Biochemist: The target is 8-oxo-dGTP diphosphatase from Bacillota: MQELSIQLSDNEWPLTYTDHDRQIVRAIVVDDQQNYYFVRAKRDDDFGKATLIETSGGGVEAGEDLETALKRELKEELGAEVEIITKIGVVSDYYNLIHRHNINNYYLCKVTSFGEKTFN

The starting design is a 94-residue minibinder: ERERERERRARERERERERRDKEDAELVLIMSAREEKRLSDENLEELKRLKGNGVTSDDIMDYAGLQLVIYLIFGDEAREEVERNIKEAGKLLR

The two are predicted to dock like this:
């Protein structure tokens, strides 16, 4: 299976300028029965309330490599230790409203154990 | 001025998404490869809807994530369709 590489533009907000890249890691979780999982979380912000079903993940911190960031985010979000099975691909997009180019790295992960959630 | 406020709200939304309420976050089954590979064309349309526990029509879905699950299940034969679908959607969940 080949790694995907997809480039998107921002169709929601007009292009002005881009001054920063952001590395993002995202996980699709699989079990031994080839069942696939996202995470459900509530959102309550100035744009309204919603329930999201999405891949687990978040931004890569300074000096952090992608796999370290992925494991950190899964532990923070799910309290999970994981095995990284494979990289699925990259979806790059622009968020013109905040002048940022996002590099979303998608991984397939399997949970090896659950523990207490951590926060930073 | 109005643009600055909109940008500020967007940056706040991003921070909240990254910090999301850990008490309420939970794994949700969204698709099963075993079920997908046995299904006819009409059942494939049904499985494009979420079938996980607790998923409702009011939930906002990560469409690109769902397309990547389809790629994982069907492999390289689905590659061009998955790429097309993600490109046609034109954005990621924000």

How does it sit?

Structural biologist: Every structure and outcome here is computed, with no binding measurements involved. The binder's strand pairs with target Y36, F38 and R40. Helix 1 lies against target L97 and I98, helix 3 covers a hydrophobic patch around target I28 and I88, and helix 4 meets the target's N-terminal stretch.

Biochemist: Binder loop residue K22 rests on target E76 and F119, while N53 has no steady partner. Do K22R and N53K weaken or strengthen the grip?

Structural biologist: Neither, the predicted grip is essentially unchanged. R22 forms salt bridges with target E73 and E77, but helix 1 loses others, perhaps cancelling the benefit. The start remains the baseline, which only an improvement replaces.

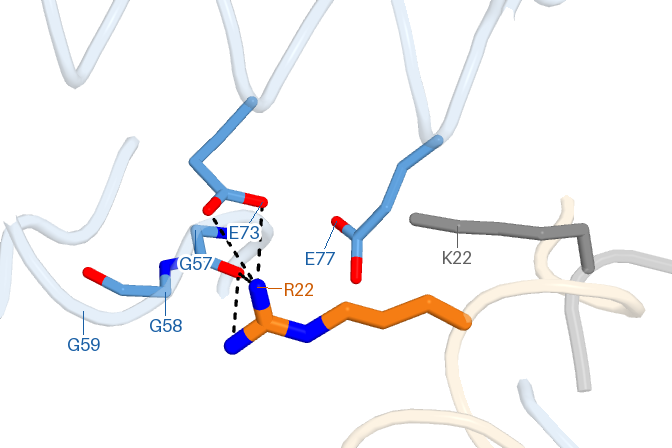
K22R near target E73 and E77, with the old side chain gray, the new orange and target residues blue. Only one of the repeated predictions is pictured each time, with dashes for its possible hydrogen bonds; only those that persist from model to model count as bonds in the text.

Biochemist: In helix 1, R17 pairs with target E54 near target R26 and R43; the strand's D24 grazes target R40 and K42. Is binding enhanced by R17H with D24E?

Structural biologist: No, it is predicted to be essentially unaltered. H17 hydrogen-bonds to target R43 and D45, plausibly trading a salt bridge for less repulsion.

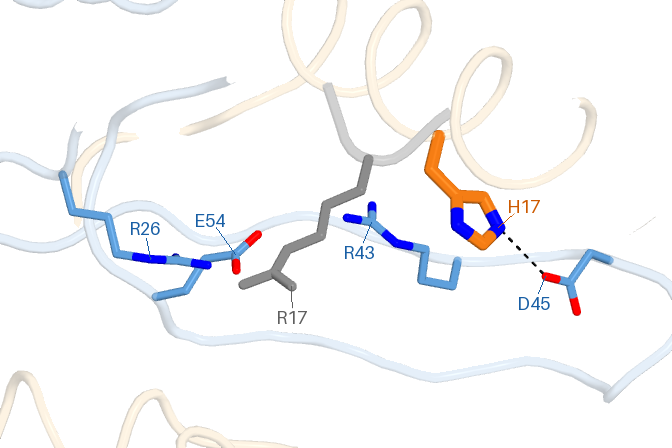
R17H among target R26, R43, D45 and E54.

Biochemist: E7 touches target I98, and N53 is free. In helix 3, D59 meets target T51 and I53, and L66 brushes target F38. Tell me whether E7I, N53K, D59H and L66F affect binding.

Structural biologist: They seem to: predicted binding improves, making this the baseline. The pose shifts, H59 hydrogen-bonds to target R43, F66 covers target F38 and I53, and I7 stays on target I98. More hydrophobic burial may help, but no mutation can be singled out.

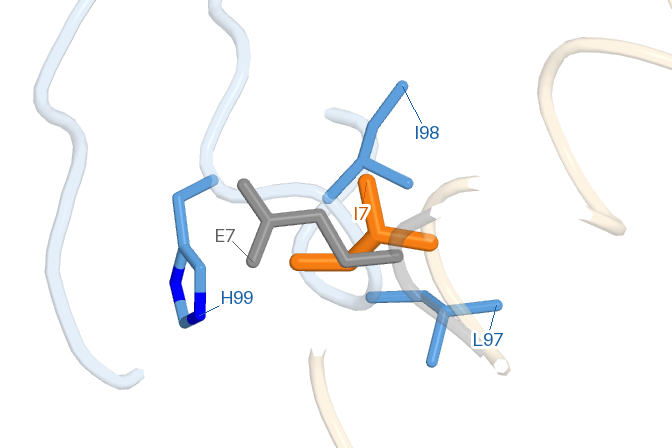
E7I beside target L97, I98 and H99.

Biochemist: K22 now pairs with target E73. Helix 3's Y71 lies on target M1 and L4 and bonds to target Q2's backbone. Do K22Y and Y71M reduce affinity?

Structural biologist: Yes, they reduce modelled affinity. The pose moves, leaving Y22 on target E77 and M71 on target L4 alone. Losing the salt bridge, the hydrogen bond or ring packing could be responsible.

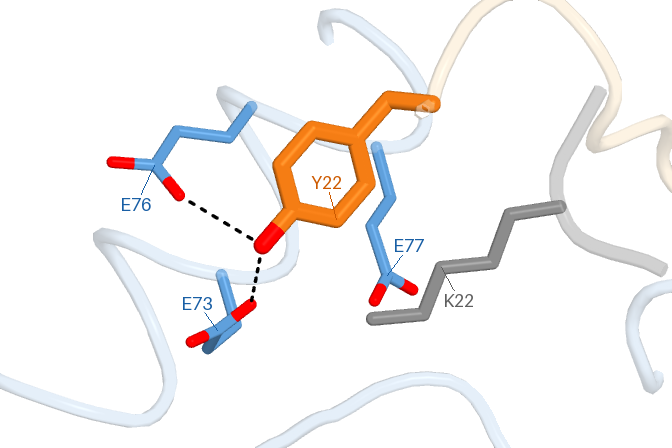
K22Y near target E73, E76 and E77.

Biochemist: R6 touches target L97, E14 pairs with target R22 and R100, helix 4's K87 meets target I6, and terminal R94 meets target E12 and Y95. Is R6V, E14A, K87A plus R94Y a gain, a loss or neutral?

Structural biologist: Neutral, as computed. The shortened side chains largely let go, while Y94 hydrogen-bonds to target D93 and N102, possibly compensating.

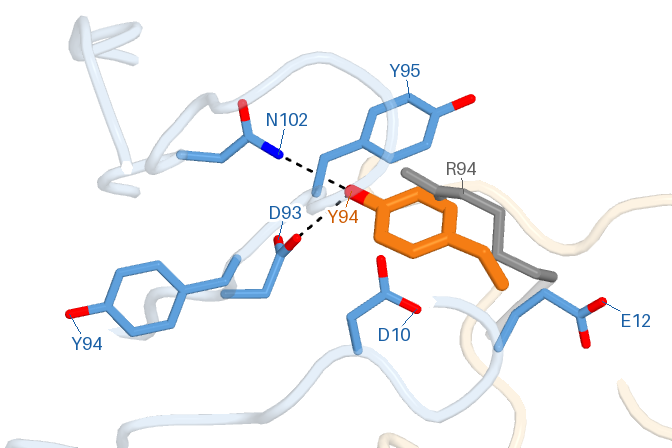
R94Y among target D10, E12, D93, Y95 and N102.

Biochemist: The strand's I30 pairs backbones with target Y36, and helix 2's R49 is free. V69 sits on target I28, Y36 and F38, and I86 on target I6. Do I30H, R49Y, V69I and I86V make it bind better?

Structural biologist: No, predicted binding is far worse. I69 and V86 keep their partners, but H30 loses the pairing and the pose shifts. I suspect the strand, though the mutations aren't separated.

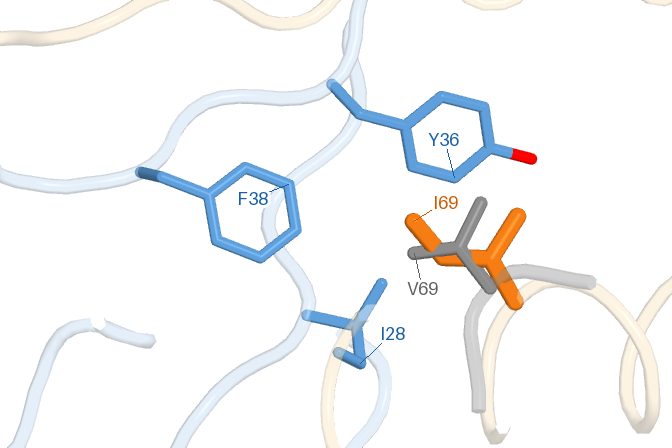
V69I against target I28, Y36 and F38.

Biochemist: D21, ending helix 1, sits near like-charged target E54. K22 pairs with target E73, helix 2's E36 grazes target F38, and H59 bonds to target R43. Do D21Y, K22R, E36R and H59F weaken or strengthen the grip?

Structural biologist: They weaken it, in the prediction. Y21 meets target A41 and E54, R36 target Y36, and F59 target R43 and L52. That packing may not repay the lost salt bridge and hydrogen bond.

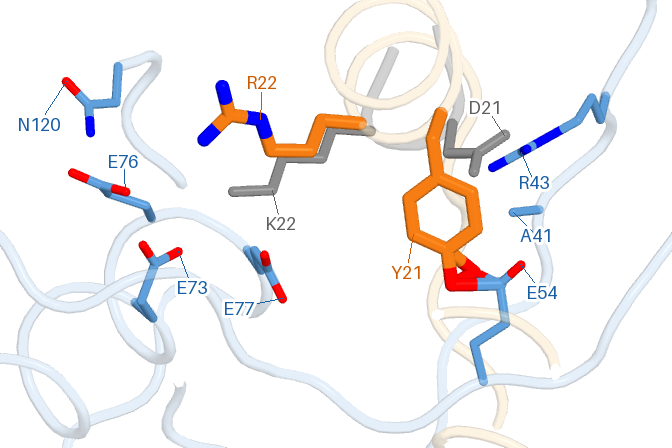
K22R and D21Y near target A41, E54, E73 and E77.

Biochemist: I7 touches target I98, the strand's A25 makes a backbone bond to target K117, helix 2's N43 skims target I53, and F66 covers target F38 and I53. Is binding enhanced by I7L, A25E, N43Y and F66N?

Structural biologist: No, computed binding is essentially unaltered. E25 approaches like-charged target E54 and N66 retains only target F38, perhaps offset by L7 on target L97 and Y43 on target L52.

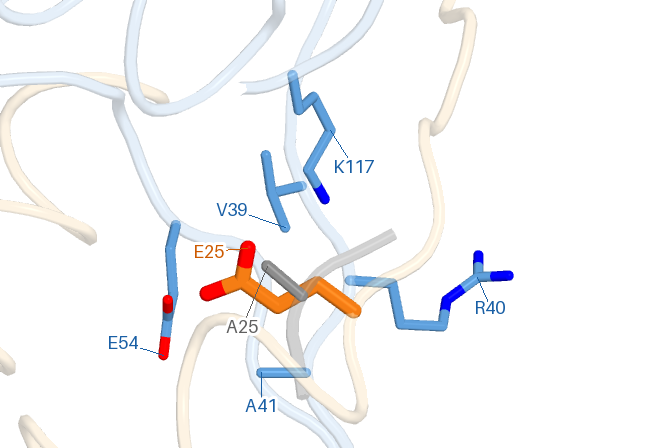
A25E near target V39, E54 and K117.

Biochemist: Starting from those same A25 and F66 contacts, tell me whether A25Y with F66L affects binding.

Structural biologist: It seems to: predicted binding improves, and both join the baseline. Y25 exchanges the backbone bond for packing against target V39 and A41, while L66 still reaches target F38 and I53. Either a broader strand contact or a better-fitting leucine could explain it.

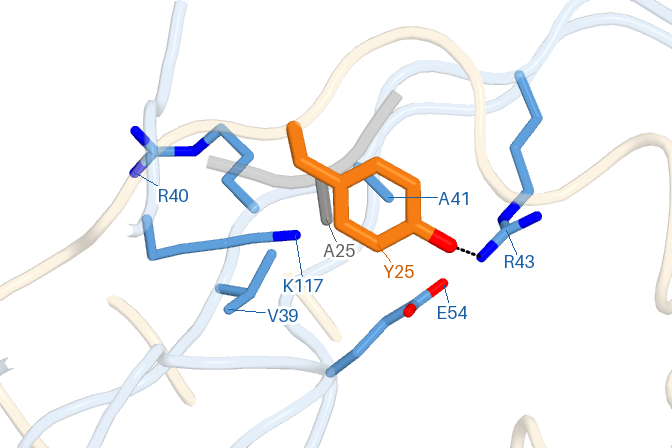
A25Y near target V39, A41 and K117.

Biochemist: I7 now touches target L97 and I98, while K53 has no lasting contact. Do the reversions E7 and N53, that is I7E and K53N, reduce affinity?

Structural biologist: No, expected affinity holds. E7 keeps target I98 and N53 finds target F47, suggesting neither earlier mutation is essential. The baseline retains I7 and K53.

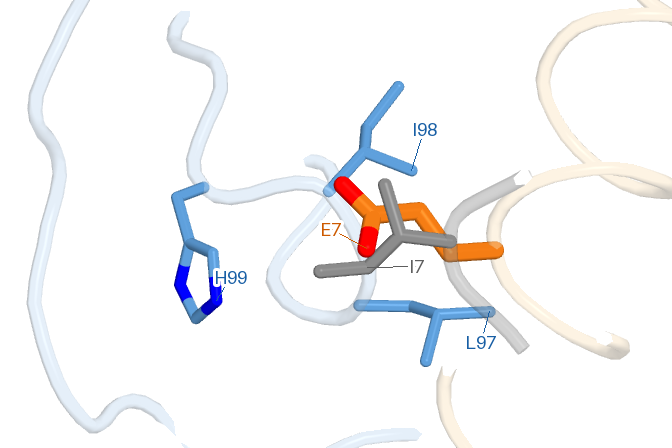
I7E beside target L97, I98 and H99.

Biochemist: Helix 3's L68 nestles against target I88 and Y106; the tail's L93 touches target N11 and D93. Label L68D with L93F as gain, loss or neutral.

Structural biologist: A large predicted loss. No reliable pose emerges, so contacts can't explain it, although burying a carboxylate on that hydrophobic patch would probably be costly.

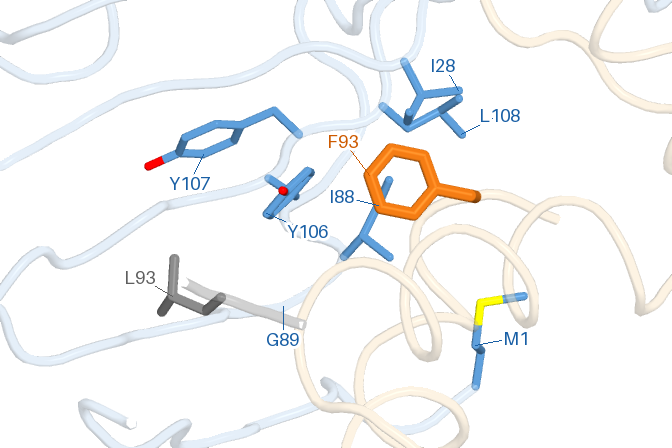
L93F overlaid on the earlier pose, with target I28, I88, Y106 and L108 drawn.

Biochemist: R6 touches target L97, and E26 holds target R40 by backbone pairing and a salt bridge. Loop residue M31 meets target N35, and L72 covers target M1, I28, I88 and L108. Do R6V, E26Y, M31S and L72Y improve binding?

Structural biologist: No, modelled binding stays about the same. V6 and S31 mostly disengage, but Y26 preserves the backbone pairing and Y72 covers target M1, Y36 and L108, which may suffice.

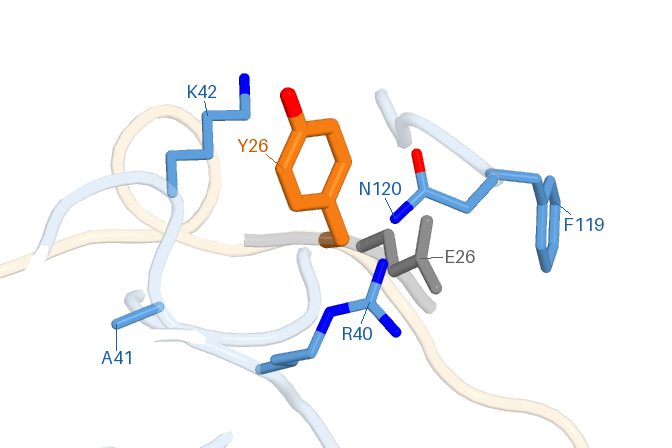
E26Y near target R40, K42 and N120.

Biochemist: Y25 lies on target V39 and A41, and E26 on target R40. Do Y25A and E26V weaken or strengthen the grip?

Structural biologist: Neither, by the prediction. A25 touches target V39 and regains target K117, while V26 still pairs with target R40. The backbone seems to matter more here than the ring or charge.

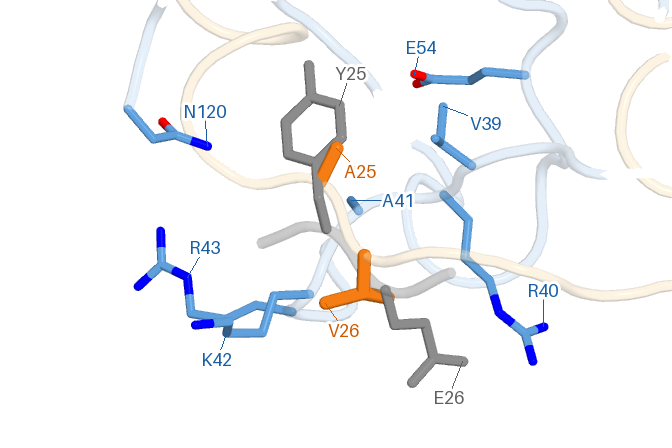
Y25A and E26V along target V39, R40, A41 and K42.

Biochemist: R13 and R17 lean on target F47, N43 meets target L52 and I53, bonding to the latter's backbone, and helix 3's I60 grazes target L8. Is binding enhanced by R13V, R17I, N43Q and I60W?

Structural biologist: No, predicted binding is greatly diminished. V13 and I17 move to target Y95, Q43 disengages, and W60 meets target L8, V91 and D93. Lost anchors or tryptophan's bulk might be responsible.

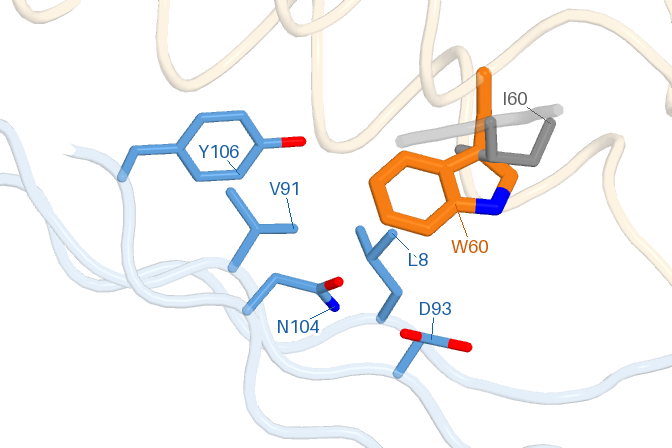
I60W among target L8, V91 and D93.

Biochemist: M31 rests on target N35, and helix 2's L47 on target L52. Do M31I and L47E reduce affinity?

Structural biologist: Yes, computed affinity falls sharply. I31 only skims target N35, and both E47 and N43 lose target L52. A charge probably suits that hydrophobic contact poorly, though M31I may contribute.

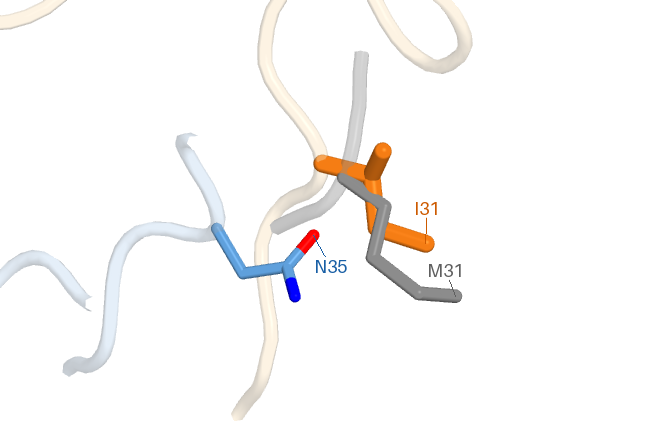
M31I beside target N35.

Biochemist: E14 pairs with target R100, and helix 3's M61 lies among target R26, V91, D93 and N104. Is E14L with M61Y a gain, a loss or neutral?

Structural biologist: Neutral, as modelled. L14 meets target F47 and Y95, and Y61 hydrogen-bonds to target D93 and N102, perhaps merely repaying the lost salt bridge.

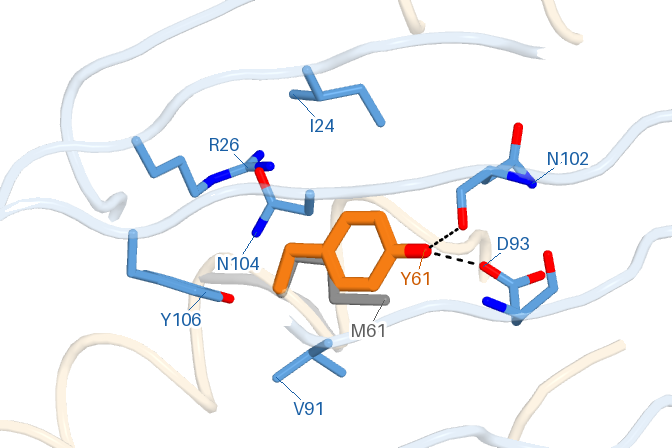
M61Y among target R26, V91, D93 and N102.

Biochemist: Which design comes out best?

Structural biologist: The one carrying E7I, A25Y, N53K and D59H, predicted to bind far better than the start: ERERERIRRARERERERERRDKEDYELVLIMSAREEKRLSDENLEELKRLKGKGVTSDHIMDYAGLQLVIYLIFGDEAREEVERNIKEAGKLLR

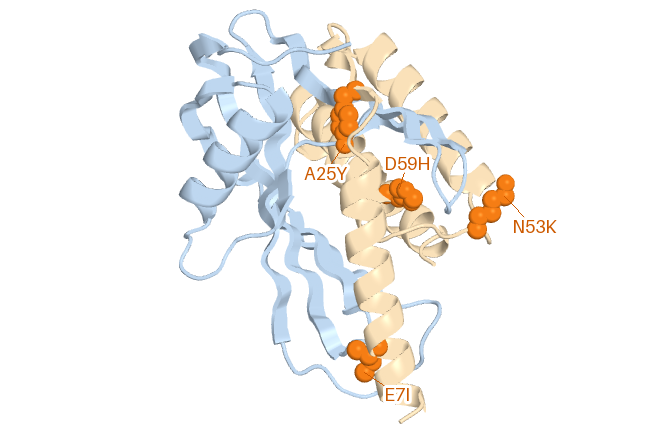
The final complex, target pale blue and binder pale orange, with side chains differing from the start as orange spheres.

Biochemist: What does this target want from a binder?

Structural biologist: The predictions favor unbroken backbone pairing from binder positions 24 to 30 along target K42, R40, F38 and Y36, with I30 retained and latitude at 25 and 26. They favor hydrophobic side chains at binder 68, 69 and 72 over the patch around target I28 and I88, Y71 on the target's N-terminus, and L47 with hydrogen-bonding N43 on target L52 and I53. Binder R13 and R17 against target F47 look worth keeping, whereas binder 6, 7, 14 and 53 tolerate change.

They disfavor designs with acids at binder 47 or 68, histidine at 30 or tryptophan at 60. Because mutations come in groups, each of these assignments is an inference.